User: An arginine stands out as the only charged residue in a largely hydrophobic site on the target, a DUF2116 family Zn-ribbon domain-containing protein from a Rikenellaceae bacterium.

The target sequence, possibly one domain of the protein, is: MGICKECGKELRGRSDKKFCSDMCRNSFHNKKRKTELIRIAEVNRILLRNNRIFNKFISEDEVFIDINQAIDEGVDLTHFTSIQINPSGETCFVCYDIGFIIKSRNMIKITKMSNS

The starting design, a 94-residue minibinder, is: SEVARLVVEVYDANRPKTFEEGRALAKRLVELAAAEPERTPEAENLREQLSAPYEFFEGAATGSPKLKEAALVNFRAFLEHVKARQEEAERRSQ

In silico complex, binder last:
Amino acid sequence: MGICKECGKELRGRSDKKFCSDMCRNSFHNKKRKTELIRIAEVNRILLRNNRIFNKFISEDEVFIDINQAIDEGVDLTHFTSIQINPSGETCFVCYDIGFIIKSRNMIKITKMSNS
Amino acid sequence: SEVARLVVEVYDANRPKTFEEGRALAKRLVELAAAEPERTPEAENLREQLSAPYEFFEGAATGSPKLKEAALVNFRAFLEHVKARQEEAERRSQ
């Protein structure tokens, strides 16, 4: 009834068996870890791209830009490392050391992050 | 805060899956938070924080699919953040 999770061969023996061999079990788990690491790297690539684009716009500690302009430049507003509430009570979506704040219907503020 | 408790309760009962559901929830939360009498700094900050997602949804209503997705994703992340902080506060009070 069971099928090896790695190679797809039918399993013999106990009904709780998941892999036909230690080699298949190890290969399956190694592939799973590699797939997880690839996904993490892709998320980091997106976050780094956001950060790089923000650095292009920012000339001092902050700058206001049009949301559609940011999207056209390649910013992905659905990816950030964390959320922080700044001293002014604004919700900041953080991409490493720079973040964005939704200011209005069509504007975001790009700001350098501090220890607050 | 009681505003945070209310926000989390309504969010848990009305998990938005679409842009329109998110837009409706954002408006509802602004209205419910405004009606709550609590005047602590925490309550006032949350009320102010709720206005940004509402404005974002309203701007995105005539916008691109990417903009609509961003509004929904950012709103859900914000609410999960509020929920996580509220749950931590309740655990500490036990």
């Amino acid at each position: 009834m069971g099928i090896c999770k790695e190679c797809g061969k039918e399993l013999r023996g106990r009904s709780d068996k998941k892999f036909c061999s230690d080699m298949c079990r190890n290969s399956f788990h190694n592939k799973k870890r590699k797939t997880e690491l690839i996904r993490i790297a892709e998320v980091n690539r997106i976050l780094l791209r956001n950060n790089r684009i923000f650095n292009k716009f920012i000339s001092e500690d902050e700058v206001f830009i049009d949301i559609n302009q940011a999207i056209d430049e390649g910013v992905d507003l659905t990816h950030f490392t964390s959320i922080q509430i700044n001293p002014s009570g604004e919700t900041c979506f953080v991409c490493y050391d720079i973040g964005f704040i939704i200011k209005s219907r069509n504007m975001i503020k790009i700001t350098k992050m501090s220890n607050s | 805060s009681e505003v945070a408790r209310l926000v989390v309760e309504v969010y848990d009962a009305n998990r938005p899956k679409t842009f329109e559901e998110g837009r409706a929830l954002a408006k509802r939360l602004v209205e419910l938070a405004a009606a709550e009498p609590e005047r602590t700094p925490e309550a006032e900050n949350l009320r102010e924080q709720l206005s940004a997602p509402y404005e974002f949804f309203e701007g995105a209503a005539t916008g691109s699919p990417k903009l609509k997705e961003a509004a929904l994703v950012n709103f859900r992340a914000f609410l999960e953040h509020v929920k996580a902080r509220q749950e931590e506060a309740e655990r500490r009070s036990q």

How do they meet?

Expert: All structures and binding effects here are inferred by computation, not observed. The binder's helix 3 reaches the target's I67, I85, I102, S104 and that arginine, R105. Helix 4 lies against the target's I71, the loop residues L77, T78 and F80, and the strand residues I83 and F93. Each trial makes a substitution in the parent sequence, the best design so far, and is compared with it.

User: The binder's A77, in helix 4, rests against the target's F80. Is A77G a predicted gain, loss or neutral change for binding?

Expert: A large loss, with no reliable placement of the binder. Glycine removes the methyl group that meets the ring and also favors helices less, and either effect could matter.

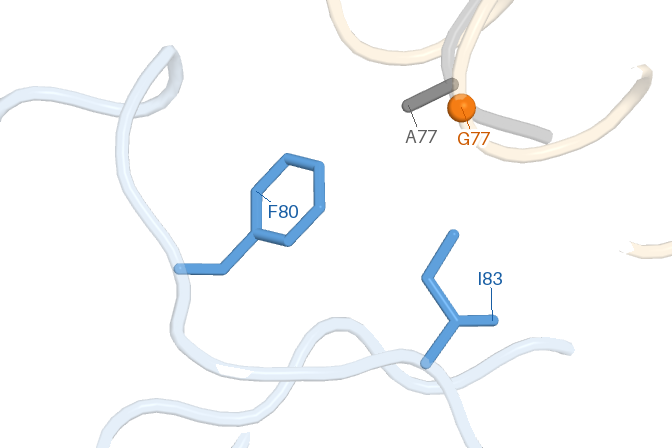
A77G near the target's F80 and I83, with the old side chain gray, the new one orange and target residues blue. These views use one predicted model apiece and draw its polar contacts as dashes; the description keeps to bonds found in a majority of the models.

User: The binder's L67, in helix 4, touches the target's I71. Is the L67V variant predicted to bind more strongly?

Expert: No, it appears to bind more weakly. Valine still reaches I71, and the binder's K66 now leans on it too. The contacts don't explain the loss, though valine is shorter and less comfortable in a helix.

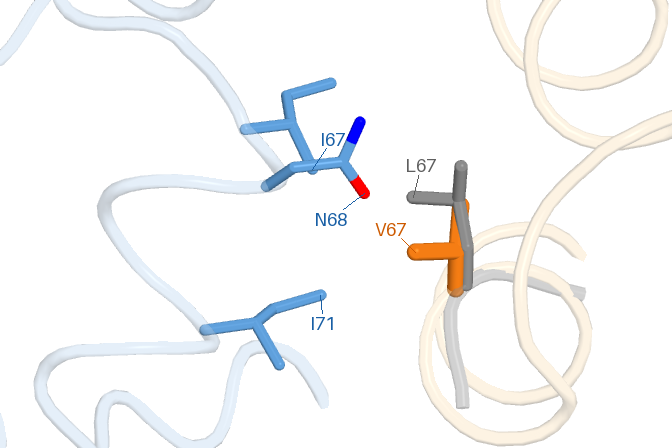
L67V with the target's I67, N68 and I71.

User: The binder's Q49, in helix 3, lies against the target's I85. Is Q49E likely to harm binding?

Expert: Yes, it is predicted to be very harmful, and no dependable complex emerges. Glutamate keeps the shape but cannot donate a side-chain hydrogen bond, and its charge is probably costly beside a hydrophobic strand residue.

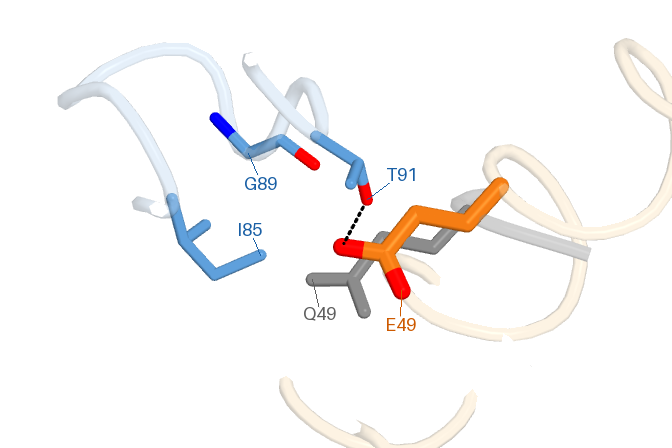
Q49E with the target's I85, G89 and T91.

User: The binder's K66, in helix 4, only grazes the target's I71. How would you label K66I: predicted gain, loss or neutral?

Expert: A large loss, leaving the binding arrangement uncertain. So light a contact doesn't account for that. Perhaps this edge position suits a flexible, charged side chain better than a stiff, hydrophobic one.

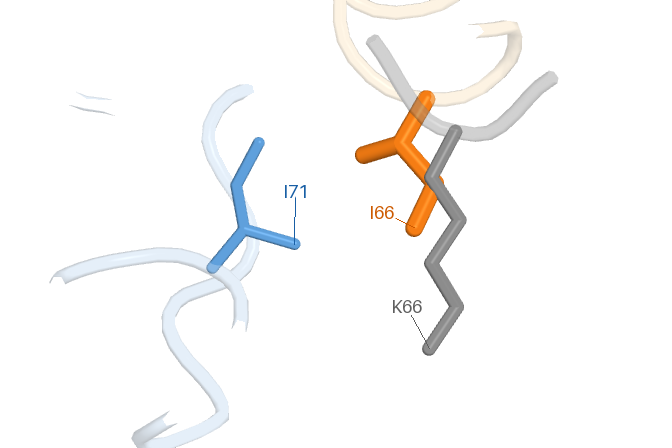
K66I beside the target's I71.

User: The binder's F56, in helix 3, contacts the target's I67 and I102. Is F56I predicted to bind more strongly?

Expert: No, it appears far weaker, with no convincing bound structure. Isoleucine is still hydrophobic, so shape is the likelier problem: it branches at the beta carbon, right beside the helix backbone.

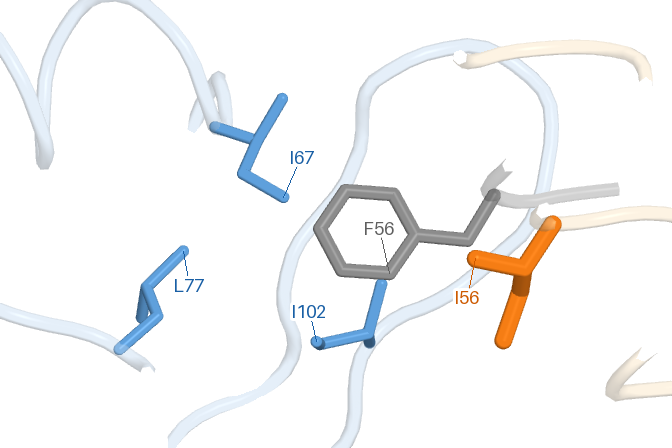
F56I with the target's I67, L77 and I102.

User: Back at the binder's A77, which meets the target's F80, is A77F likely to be harmful?

Expert: Yes, likely very harmful, as the prediction settles on no clear complex. With glycine also faring badly, the inference is that this spot needs a small side chain and has no room for a ring.

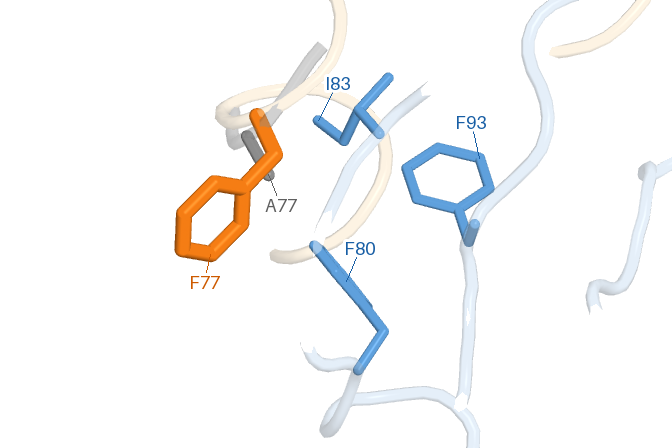
A77F with the target's F80, I83 and F93.

User: The binder's N74, in helix 4, hydrogen-bonds to the backbone of the target's L77 and touches F93. Is N74K a predicted gain, loss or neutral change?

Expert: A large loss, with no trustworthy docking. Lysine would probably bring a charge among hydrophobic target residues, with nothing to compensate for the water it sheds.

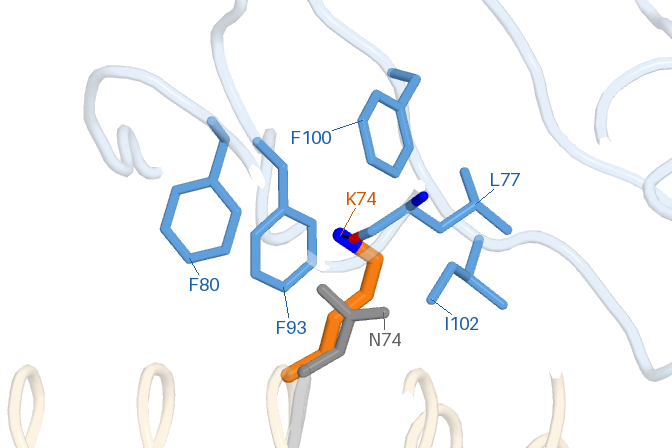
N74K with the target's L77, F80, F93, F100 and I102.

User: Take the same N74, with its hydrogen bond to the target's L77 and its contact with F93. Is N74L predicted to bind more strongly?

Expert: Yes, it appears to bind more strongly, and it becomes the parent sequence. Leucine gives up the hydrogen bond but nestles among the target's L77, F80, F93 and F100. Elsewhere, the binder's A52 gains contact with I102, while E58 eases away from R105. Filling this hydrophobic pocket with a similarly sized nonpolar group seems worth more than the bond.

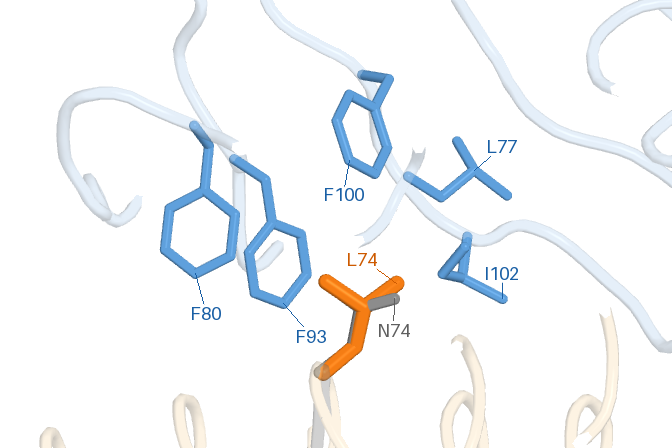
N74L with the target's L77, F80, F93, F100 and I102.

User: The binder's E69, in helix 4, lies against the target's T78. Is E69N likely to harm binding?

Expert: No, it is predicted to be neutral, so the parent sequence keeps E69. The shorter asparagine only brushes T78, suggesting that neither this contact nor the charge contributes much.

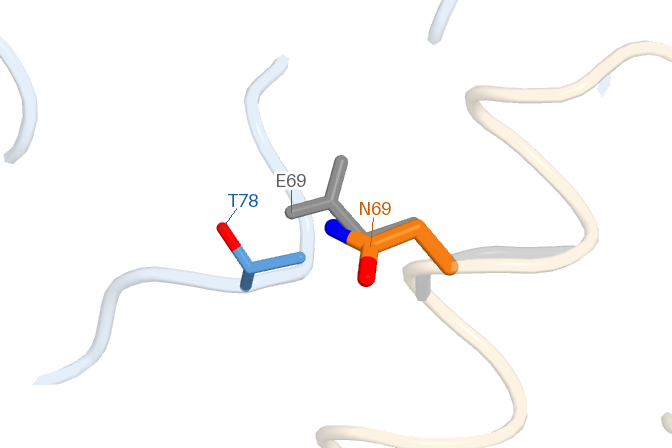
E69N beside the target's T78.

User: The binder's L74 sits among the target's L77, F80, F93 and F100. What is the predicted label for L74W: gain, loss or neutral?

Expert: A large loss, and the binder has no well-defined position. Tryptophan is hydrophobic, but its rigid double ring is probably too big for the pocket.

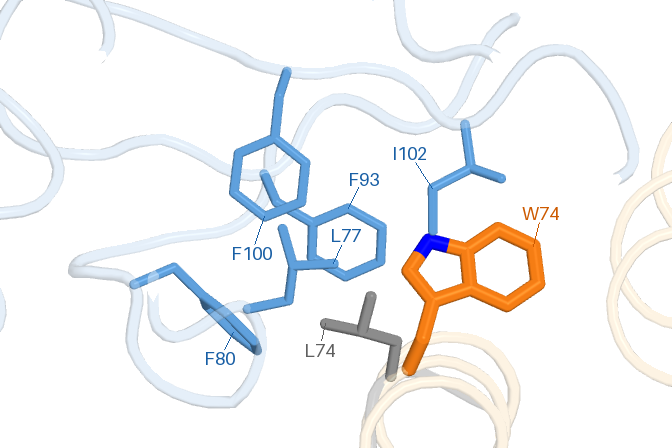
L74W with the target's L77, F80, F93, F100 and I102.

User: The binder's V73, in helix 4, touches the target's T78. Is V73A predicted to bind more strongly?

Expert: No, it appears to bind more weakly. Alanine still meets T78, but probably covers less of it. The binder's E55 also loses contact with the target's S104.

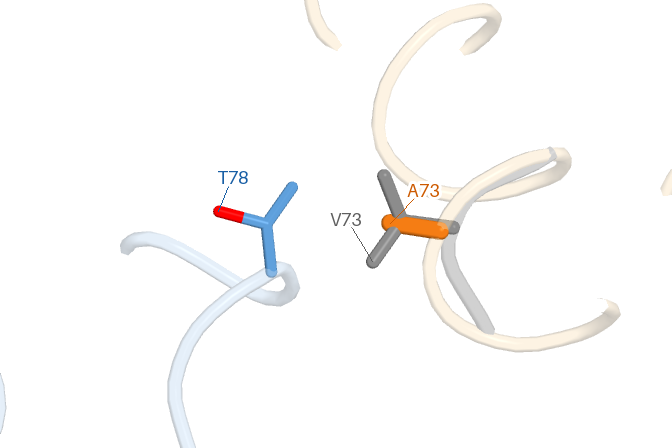
V73A beside the target's T78.

User: Returning to the binder's F56, against the target's I67 and I102, is F56Y likely to be harmful?

Expert: Yes, the prediction is for weaker binding. Tyrosine keeps both contacts, and the binder's L74 now also reaches I102, so the contacts alone don't explain it. The added hydroxyl may sit poorly on this nonpolar surface.

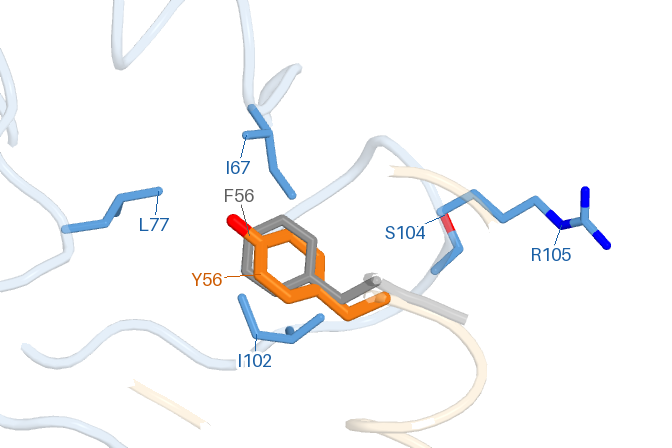
F56Y with the target's I67, L77, I102, S104 and R105.

User: The binder's R39, in a loop, has no lasting contact with the target. Is R39D a predicted gain, loss or neutral change?

Expert: Neutral, and it isn't carried forward. Aspartate also stays clear of the target, which is probably why reversing the charge matters little. The binder's E55 loses its S104 contact here without apparent cost.

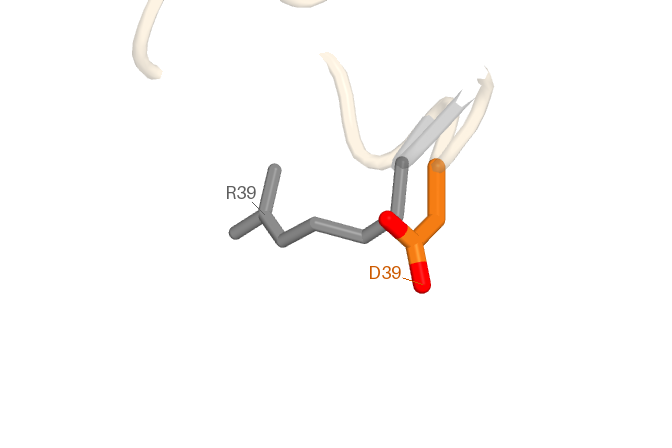
R39D, with no target residue close enough to be drawn.

User: Again at the binder's F56, which meets the target's I67 and I102, is F56T predicted to bind more strongly?

Expert: No, it appears weaker. Threonine loses I67 and only skims I102. The binder's L74 slips from the target's L77, although E58 regains R105 and the binder's L67 reaches the target's I67. Threonine is small, polar and, like isoleucine, beta-branched, so it probably covers this patch poorly.

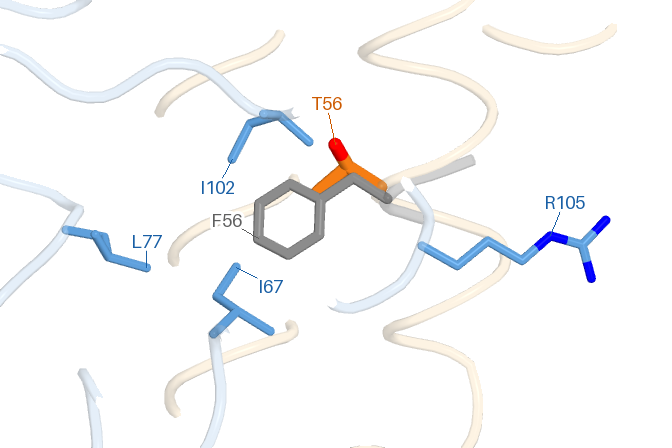
F56T with the target's I67, L77, I102 and R105.

User: The binder's E58, in helix 3, makes only glancing contact with the target's R105 in this parent sequence. Is E58Q likely to harm binding?

Expert: No, it is predicted to be neutral, and E58 stays. Glutamine touches R105 just as lightly, and the binder's E55 lets go of S104. The charge at 58 seems to add little.

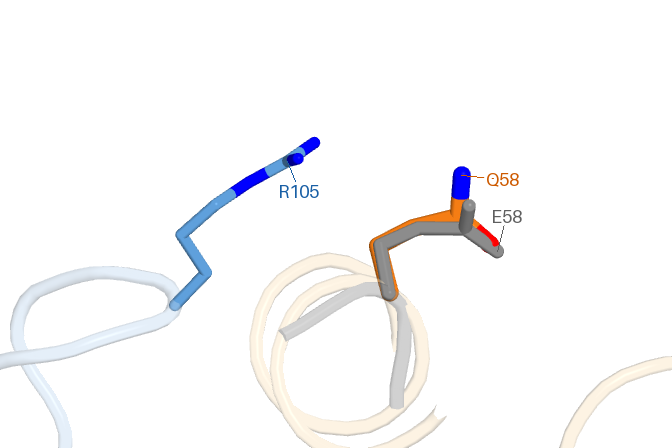
E58Q beside the target's R105.

User: Back at the binder's V73, against the target's T78, would you label V73L a predicted gain, loss or neutral change?

Expert: A loss. Leucine still touches T78, so the contacts give no clear reason. Since alanine also does worse, valine's intermediate size may fit this loop best.

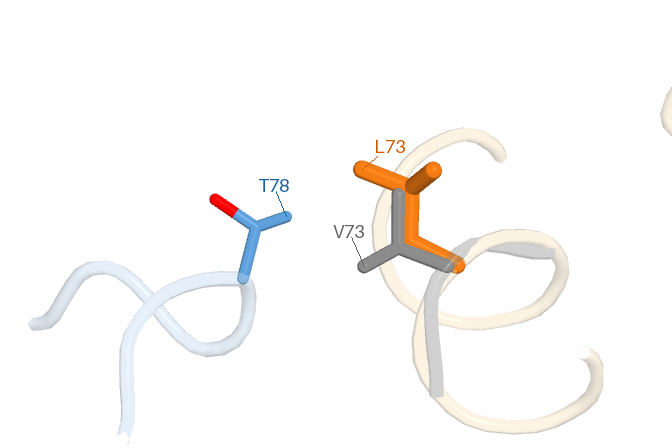
V73L beside the target's T78.

User: The binder's L74 is surrounded by the target's L77, F80, F93 and F100. Is L74R predicted to bind more strongly?

Expert: No, it appears far weaker, with no credible bound arrangement. As with lysine, a long, charged side chain is probably too costly to bury in this pocket.

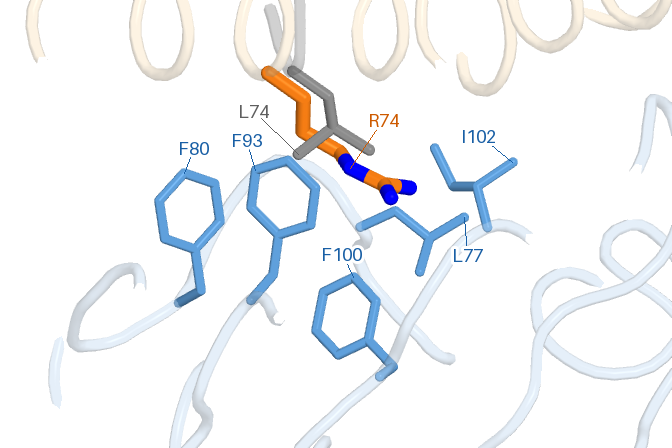
L74R with the target's L77, F80, F93, F100 and I102.

User: The binder's F56 still contacts the target's I67 and I102. Is F56L likely to be harmful?

Expert: No, it is predicted to be beneficial, and it joins N74L in the parent sequence. Leucine keeps I102 but gives up I67, and the binder's E55 loses S104, so the contacts don't explain the gain. Leucine may simply fit better, being less bulky than the aromatic rings and free of the beta branch of isoleucine and threonine.

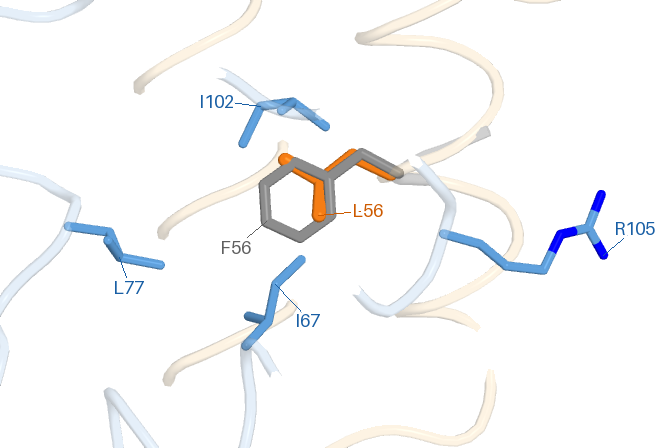
F56L with the target's I67, L77, I102 and R105.

User: In this new parent sequence, the binder's E58 rests against the target's R105. Is E58Q now a predicted gain, loss or neutral change?

Expert: Neutral again, so E58 remains. Glutamine makes only faint contact with R105, which suggests that close contact here is dispensable.

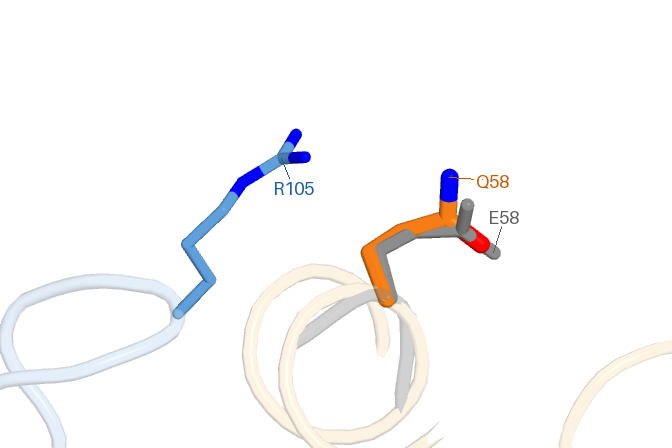
E58Q with the target's R105.

User: Which design is best overall?

Expert: The one carrying N74L and F56L, which is predicted to bind far better than the starting design, with a confidently modelled interface.

Its sequence is: SEVARLVVEVYDANRPKTFEEGRALAKRLVELAAAEPERTPEAENLREQLSAPYELFEGAATGSPKLKEAALVLFRAFLEHVKARQEEAERRSQ

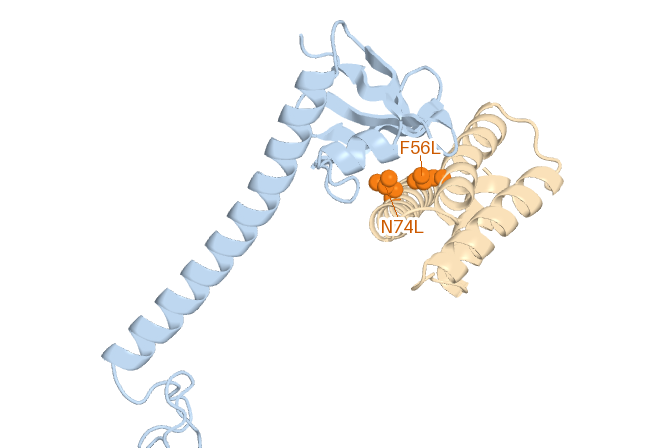
The final complex, with the target pale blue, the binder pale orange and the side chains that differ from the start as orange spheres.

User: What does this target want from a binder?

Expert: The predictions favor medium-sized hydrophobic side chains at two binder positions: leucine at 74, in the pocket formed by the target's L77, F80, F93 and F100, and leucine at 56, against I102. Around these, they favor a small alanine at 77 against F80, valine at 73 against T78, and leucine at 67 against the target's I67 and I71.

They also favor keeping the binder's K66 beside I71, and Q49, which in the final model hydrogen-bonds to the backbone of the target's G89. The binder's E55 forms a salt bridge with R105, though no trial tests it. Binder positions 39, 58 and 69 tolerate the substitutions tried.

The predictions argue against positive charge or tryptophan at 74, glycine or a ring at 77, glutamate at 49, a smaller or larger residue at 73, and tyrosine at 56. They also disfavor the beta-branched side chains tried at 56, 66 and 67. Added hydrophobicity appears to help only where the size and shape fit.